# A nanobody against a Sphingomonas bulb-type lectin domain-containing protein

The surface this nanobody covers is a patchwork of strands and loops on a bulb-type lectin domain-containing protein from Sphingomonas. It mixes hydrophobic side chains with polar groups and accessible stretches of backbone.

Target sequence: MRVLILAALALPLLAAKSDPLAGRVAGPPQRCISLMSQQGLYIADENLILAQQSGRRIWRANTVGRCSMQSLDTLIVDVYGSQVCRNDRYRVLRTGTSIPGPYCRFESFTPYEKPPKN

Starting nanobody: QVQLVESGGGLVQPGGSLRLSCAASGFTSGNNIMGWFRQDPGKEREFVAALSWYDDKTAYADSVKGRFTISRDNAKNTLYLQMNNPKPEDTAVYYCARQNPIASSPDLLANFYWGQGTQVTVSS

In silico complex, binder last:
Amino acid sequence: MRVLILAALALPLLAAKSDPLAGRVAGPPQRCISLMSQQGLYIADENLILAQQSGRRIWRANTVGRCSMQSLDTLIVDVYGSQVCRNDRYRVLRTGTSIPGPYCRFESFTPYEKPPKN
Amino acid sequence: QVQLVESGGGLVQPGGSLRLSCAASGFTSGNNIMGWFRQDPGKEREFVAALSWYDDKTAYADSVKGRFTISRDNAKNTLYLQMNNPKPEDTAVYYCARQNPIASSPDLLANFYWGQGTQVTVSS
């Protein structure tokens, strides 16, 4: 009598990390971005600060050095007028705390656009 | 503009469960940081839980870890707080919050959009 042994293979479910810049093309970095045309800057991941302009364009903020941050942290930007520019300062407020971290600086802003479909 | 409307509050017995909802509108992108805070009268708002809409990462206050679960439904643009095994100390007004992308203040309250709040009362 042949015994059929059914081995249940538990395949780990691969966690797909969403990349908001996937499929987009980087343009030349710019010194400033306008806050009048955007939702503002936010921390998307440990080394990813973004600003949504439209469904087709997202800005990535490039920073001077590395500041500790996580995707749940609050970005506090020193805003003067309607732009954020190179050398403007920001701080990171860790989620669940009340004391912002040290001052950090922006370097430039890179636009990422969806390519034309046709 | 962002609007946040909480619902699902009410009276709950210790050891029971309650689910709070926060209907969100006015998004122009699918990548937001949202959460729940709570407040007793005369006190500052206290962090409860947060979720990144970008990658579903979560964080919890130590006082609620293992009892509360934050989650979302993309199709409904709705954030949830599942409150299991609530304690009398969890009695508060619960506020839904969304990170304010133009925030420029070290003041915690100025860095979020807030809902109007929903009362949760855990009987003693």

At the outset, binder Asn31 and Ile33 in CDR1 rest on target Tyr42 and Leu72, framework Phe47 covers target Thr95 and Gly96, and CDR3 lies against target Thr74. Numbering runs sequentially along each chain and follows no antibody scheme.

All structures and outcomes here come from computer prediction, and none has been measured. Each mutant is compared with its parent, the best design up to that point.

## 1. A50L

This CDR2 swap is predicted to improve binding. Binder Ala50 only grazes target Leu72 and Thr95, whereas leucine packs against Leu72, probably because the longer hydrophobic side chain spans a gap. Binder Ile33 and Leu108 also gain contacts with target Tyr42 and Leu93, respectively, while binder Tyr54 leaves target Ala44. The mutant becomes the parent.

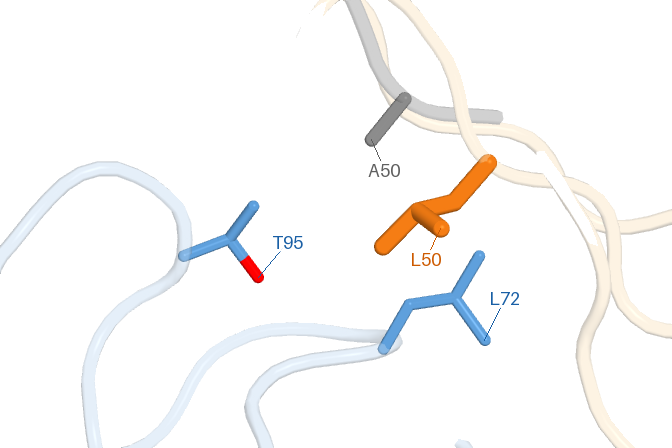
A50L beside target Leu72 and Thr95, with the old side chain in gray, the new one in orange and target residues in blue. Only one of the repeated predictions is pictured each time, with dashes for its possible hydrogen bonds; the text goes by what most predictions agree on, which may be fewer bonds.

## 2. Q99T/D107V

The double mutant is less likely to bind, by the model. In CDR3, Gln99 brushes target Thr74, but threonine finds no lasting partner. Valine at 107 makes a marginal contact with target Leu93, where aspartate has no steady one. This comparison alone cannot divide the blame between the swaps.

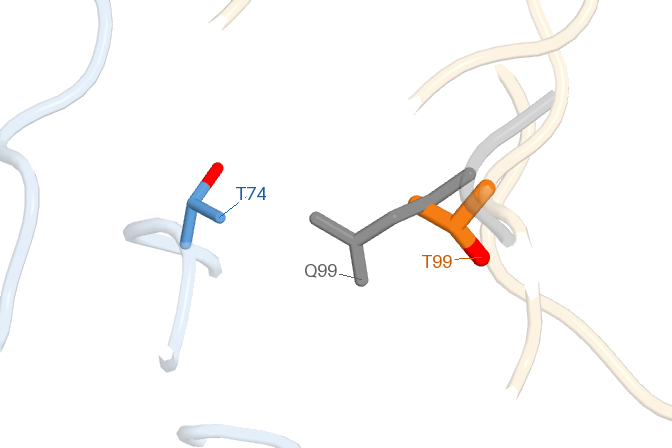
Q99T near target Thr74.

## 3. K57L

Predicted binding is essentially unchanged. Binder Lys57 in CDR2 forms a salt bridge with target Asp45 and a hydrogen bond to the backbone of Ala44. Leucine trades both for packing on Ala44, while binder Ser52 and Tyr54 pick up target Leu72 and Gln39. The new packing may offset the polar losses, and the parent keeps lysine.

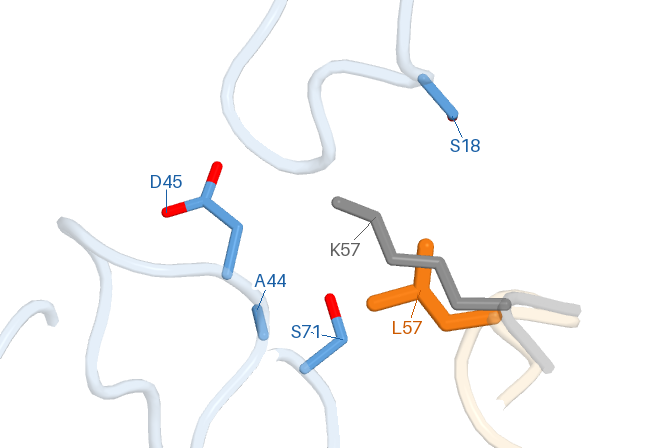
K57L with target Ser18, Ala44, Asp45 and Ser71.

## 4. L50I

Exchanging leucine for its isomer is predicted to impair binding. The side chain moves from target Leu72 to Thr95 and the nanobody shifts, losing the Lys57 salt bridge and the contact of Ile33 with target Tyr42. Isoleucine branches closer to the backbone, so shape appears to matter here as well as hydrophobicity.

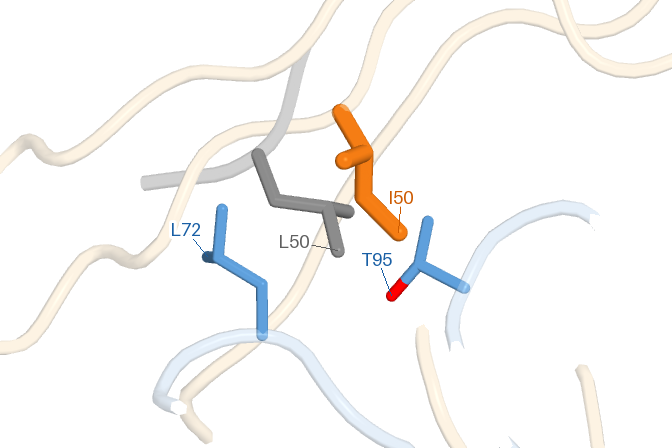
L50I with target Leu72 and Thr95.

## 5. F112M

By the model, this CDR3 mutant is less likely to bind. Binder Phe112 only skims target Thr74, and methionine holds no stable contact. The nanobody settles differently: Leu50 and Ser52 gain packing on target Thr95 and Leu72, but Ile33 parts from target Tyr42 and the Lys57 salt bridge breaks. The ring may help support the binder's own loop.

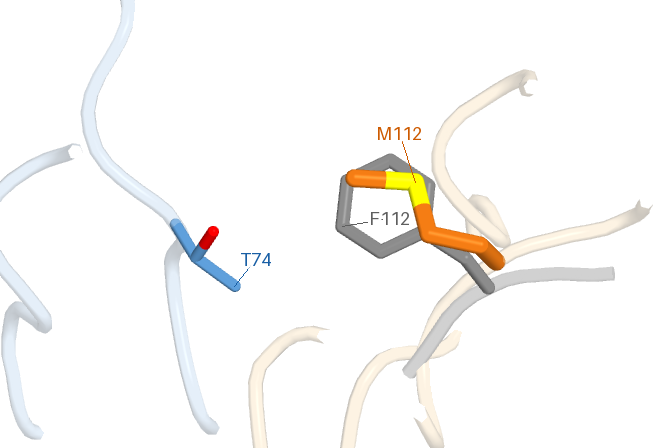
F112M near target Thr74.

## 6. F112I

Isoleucine at the same position is also predicted to impair binding. The faint contact with target Thr74 disappears, although binder Pro101 now meets target Gly40. Contacts explain little here, but two unfavorable aliphatic replacements suggest a structural role for phenylalanine.

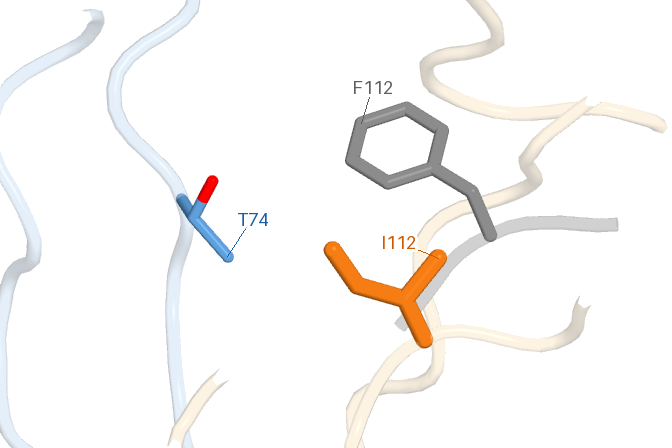
F112I near target Thr74.

## 7. Y54F

Removing this CDR2 hydroxyl makes no clear difference to predicted binding. Binder Tyr54 lies against target Tyr42 and Gln52, while phenylalanine keeps Gln52 and otherwise meets Pro20 and Ile58. The patch seems able to seat either ring, and tyrosine stays.

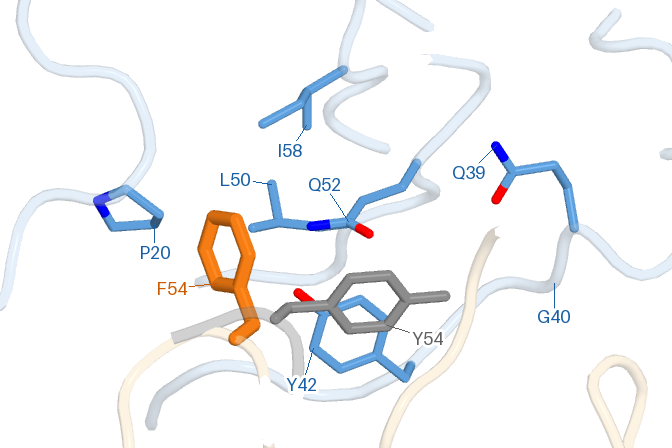
Y54F among target residues including Pro20, Tyr42, Gln52 and Ile58.

## 8. Q99T

On its own, Q99T leaves the nanobody less likely to bind, by the model. Although binder Gln99 has only a glancing contact with target Thr74, the mutant cannot be placed reliably on the target, so its contacts cannot be interpreted. This swap could be enough to account for the decline in mutant 2.

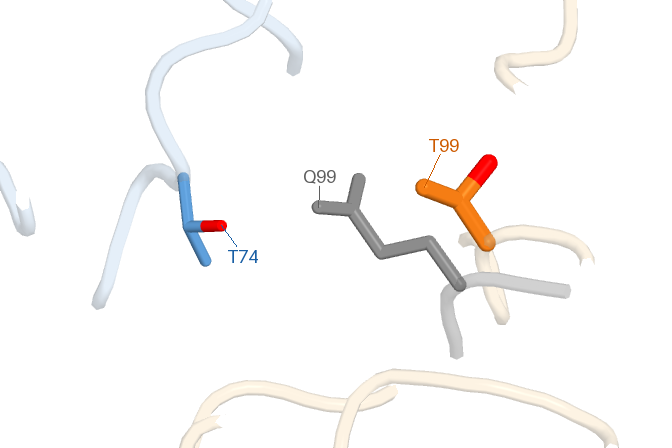
The single swap Q99T near target Thr74.

## 9. A103V/D107F

Together these CDR3 swaps are predicted to be neutral. Binder Val103 preserves alanine's backbone hydrogen bond with target Val77 and adds packing on Leu75 and Ile76. Phenylalanine at 107, like aspartate, has no consistent partner, and binder Leu50 loses target Leu72. Gain and loss may cancel, and neither swap is kept.

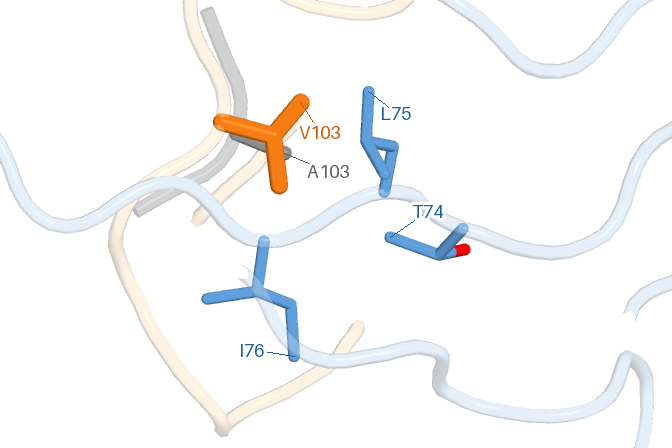
A103V with target Thr74, Leu75 and Ile76.

## 10. S104A

The model finds this mutant about as likely to bind as the parent. Serine and alanine both sit at the edge of contact with target Ile76 and Val77, so the hydroxyl seems to add little in this arrangement. Serine remains.

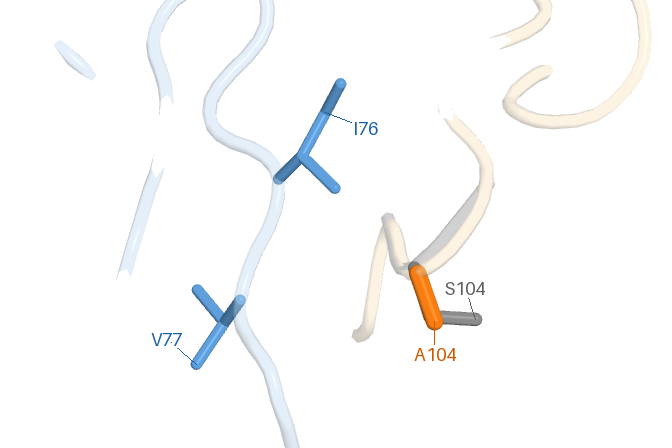
S104A beside target Ile76 and Val77.

## 11. Q99D

Aspartate is predicted to impair binding severely. Glutamine's light touch on target Thr74 again gives way to a complex too uncertain to read. Both threonine and aspartate are shorter than glutamine, so reach may matter. A negative charge near target Asp73 could add a further penalty, though that is conjecture.

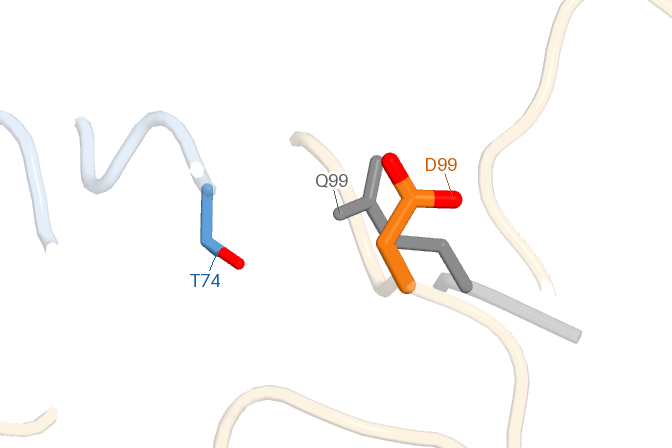
Q99D near target Thr74.

## 12. N32R

This CDR1 swap leaves predicted binding about level. Binder Asn32 just reaches target Gln39, and arginine engages nothing steadily. Binder Ile33 also loses target Tyr42, and Leu50 loses target Leu72. The contacts do not reveal why these losses cost so little, and the swap is not carried forward.

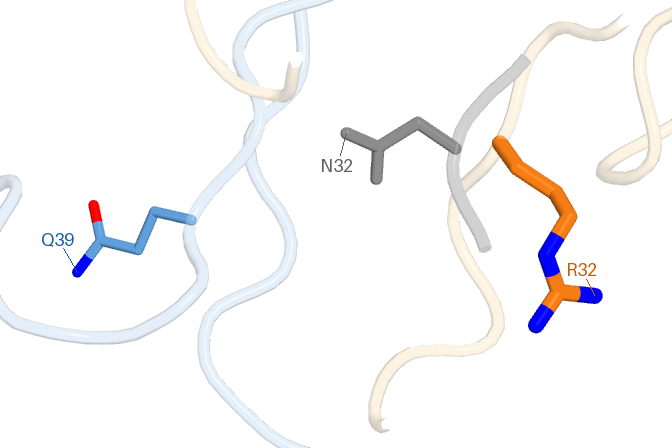
N32R near target Gln39.

## 13. I33N

With asparagine here, the nanobody is less likely to bind, by the model. Binder Ile33 bridges target Tyr42 and Leu72. Asparagine packs only on Leu72, while hydrogen bonding to the backbone of target Ser71 and Leu72.

The nanobody moves and gains contacts through Asn31, Leu50 and Ser52, but gives up the Lys57 salt bridge and the backbone bond between Ala103 and target Val77. New hydrogen bonds apparently do not make up for the hydrophobic bridge and these other losses.

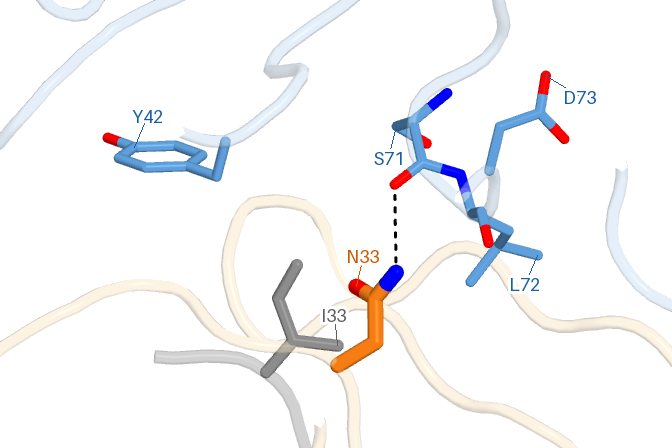
I33N with target Tyr42, Ser71, Leu72 and Asp73.

## 14. A103T

Threonine at this CDR3 position is predicted to improve binding. It retains alanine's backbone bond with target Val77, packs against Thr74 and adds a hydrogen bond to the backbone of Leu75. Valine has a similar shape but no hydroxyl, which may explain why mutant 9 shows no gain, although the second swap there clouds the comparison. The new parent carries A50L/A103T.

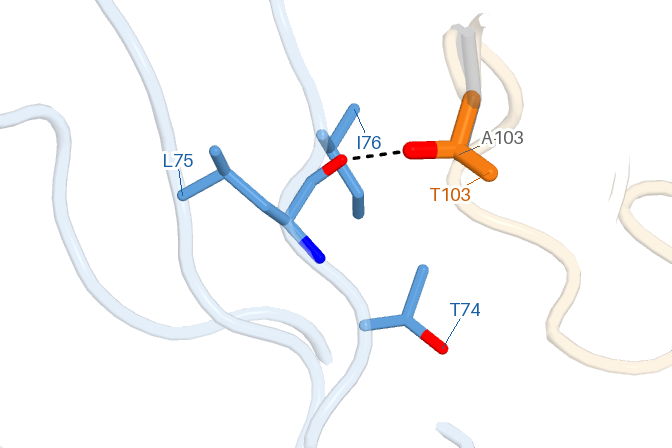
A103T with target Thr74, Leu75 and Ile76.

## 15. K57T/I102Y

This pair is predicted to improve binding greatly. Binder Ile102 merely brushes target Leu35 and Val79. Tyrosine nestles among target Leu35, Gly40, Leu41, Val77, Val79 and Val84, and hydrogen bonds to Gln38 and the backbone of Leu41. Such a hydrophobic pocket with polar partners suits a ring tipped with a hydroxyl. Binder Thr57 packs on target Leu72, whereas lysine in this parent only skirts Asp45, Ser71 and Leu72.

The nanobody also repositions. Its Pro101 meets target Gly40 and takes over the backbone bond to target Val77 from Thr103, which loses its Thr74 and Leu75 contacts too. Binder Gln99 now bonds to the backbone of target Leu72. Tyrosine looks the likelier source of the gain, but neither swap is tested alone. Both join the parent.

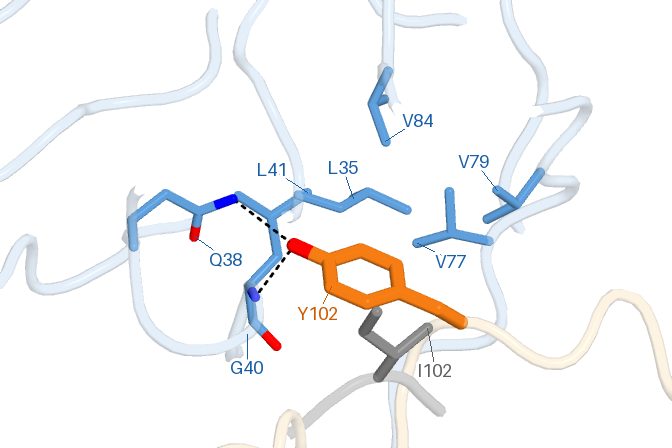
I102Y among target Leu35, Gln38, Gly40, Leu41, Val77, Val79 and Val84.

## 16. N31R

The arginine mutant is far less likely to bind, by the model. In the parent, binder Asn31 fits against target Gly40 and Tyr42 and hydrogen bonds to the backbone of Leu41. Arginine keeps none of this, plausibly because its long, charged side chain cannot fit so close to the target's backbone. Asparagine is retained.

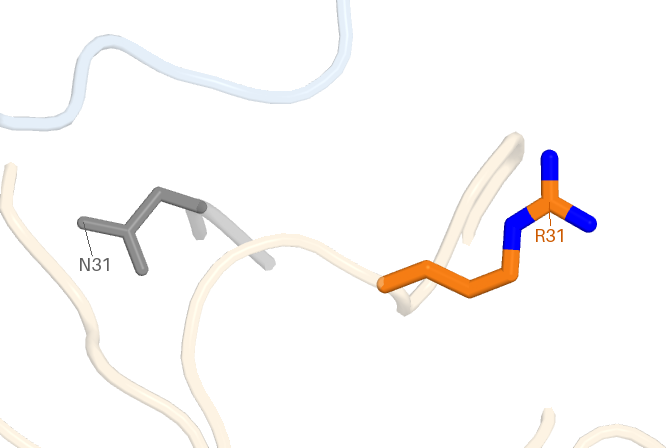
N31R, with the parent laid onto the mutant's pose and no target residue near enough to draw.

## What the target asks of a binder

The best design overall is mutant 15, which carries A50L/K57T/I102Y/A103T. Its modelled interface is confident, and it is predicted to be far more likely to bind than the starting nanobody.

Final nanobody: QVQLVESGGGLVQPGGSLRLSCAASGFTSGNNIMGWFRQDPGKEREFVALLSWYDDTTAYADSVKGRFTISRDNAKNTLYLQMNNPKPEDTAVYYCARQNPYTSSPDLLANFYWGQGTQVTVSS

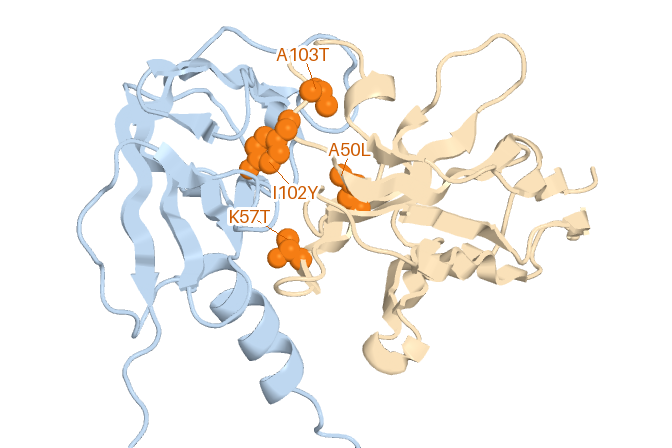
The final complex, with the target in pale blue, the binder in pale orange and side chains that differ from the start as orange spheres.

The predictions favor a binder that fills the pocket between the target's Leu35 to Leu41 loop and its Val77, Val79 and Val84. Tyrosine at binder position 102, introduced together with Thr57, supplies both bulk and hydrogen bonds there. On either side, binder Pro101 and Ser104 pair with the backbone of target Val77.

A second center is target Leu72, met by binder Ile33, Leu50 and Thr57, with Gln99 bonding to its backbone. The model prefers a hydrophobic side chain at 33, and leucine over alanine or isoleucine at 50. Around target Tyr42, it favors compact, polar Asn31 and accepts either aromatic ring tried at 54. Binder Phe47, Pro106 and Asn111 complete the footprint, though none is varied. Threonine is favored at 103, but its contacts do not survive the final repositioning.

The swaps to avoid, by these predictions, are arginine at 31, asparagine at 33, isoleucine at 50, threonine and especially aspartate at 99, and methionine or isoleucine at 112. The last two positions hardly touch the target when tested, so sparse contact does not mean a residue is free to change.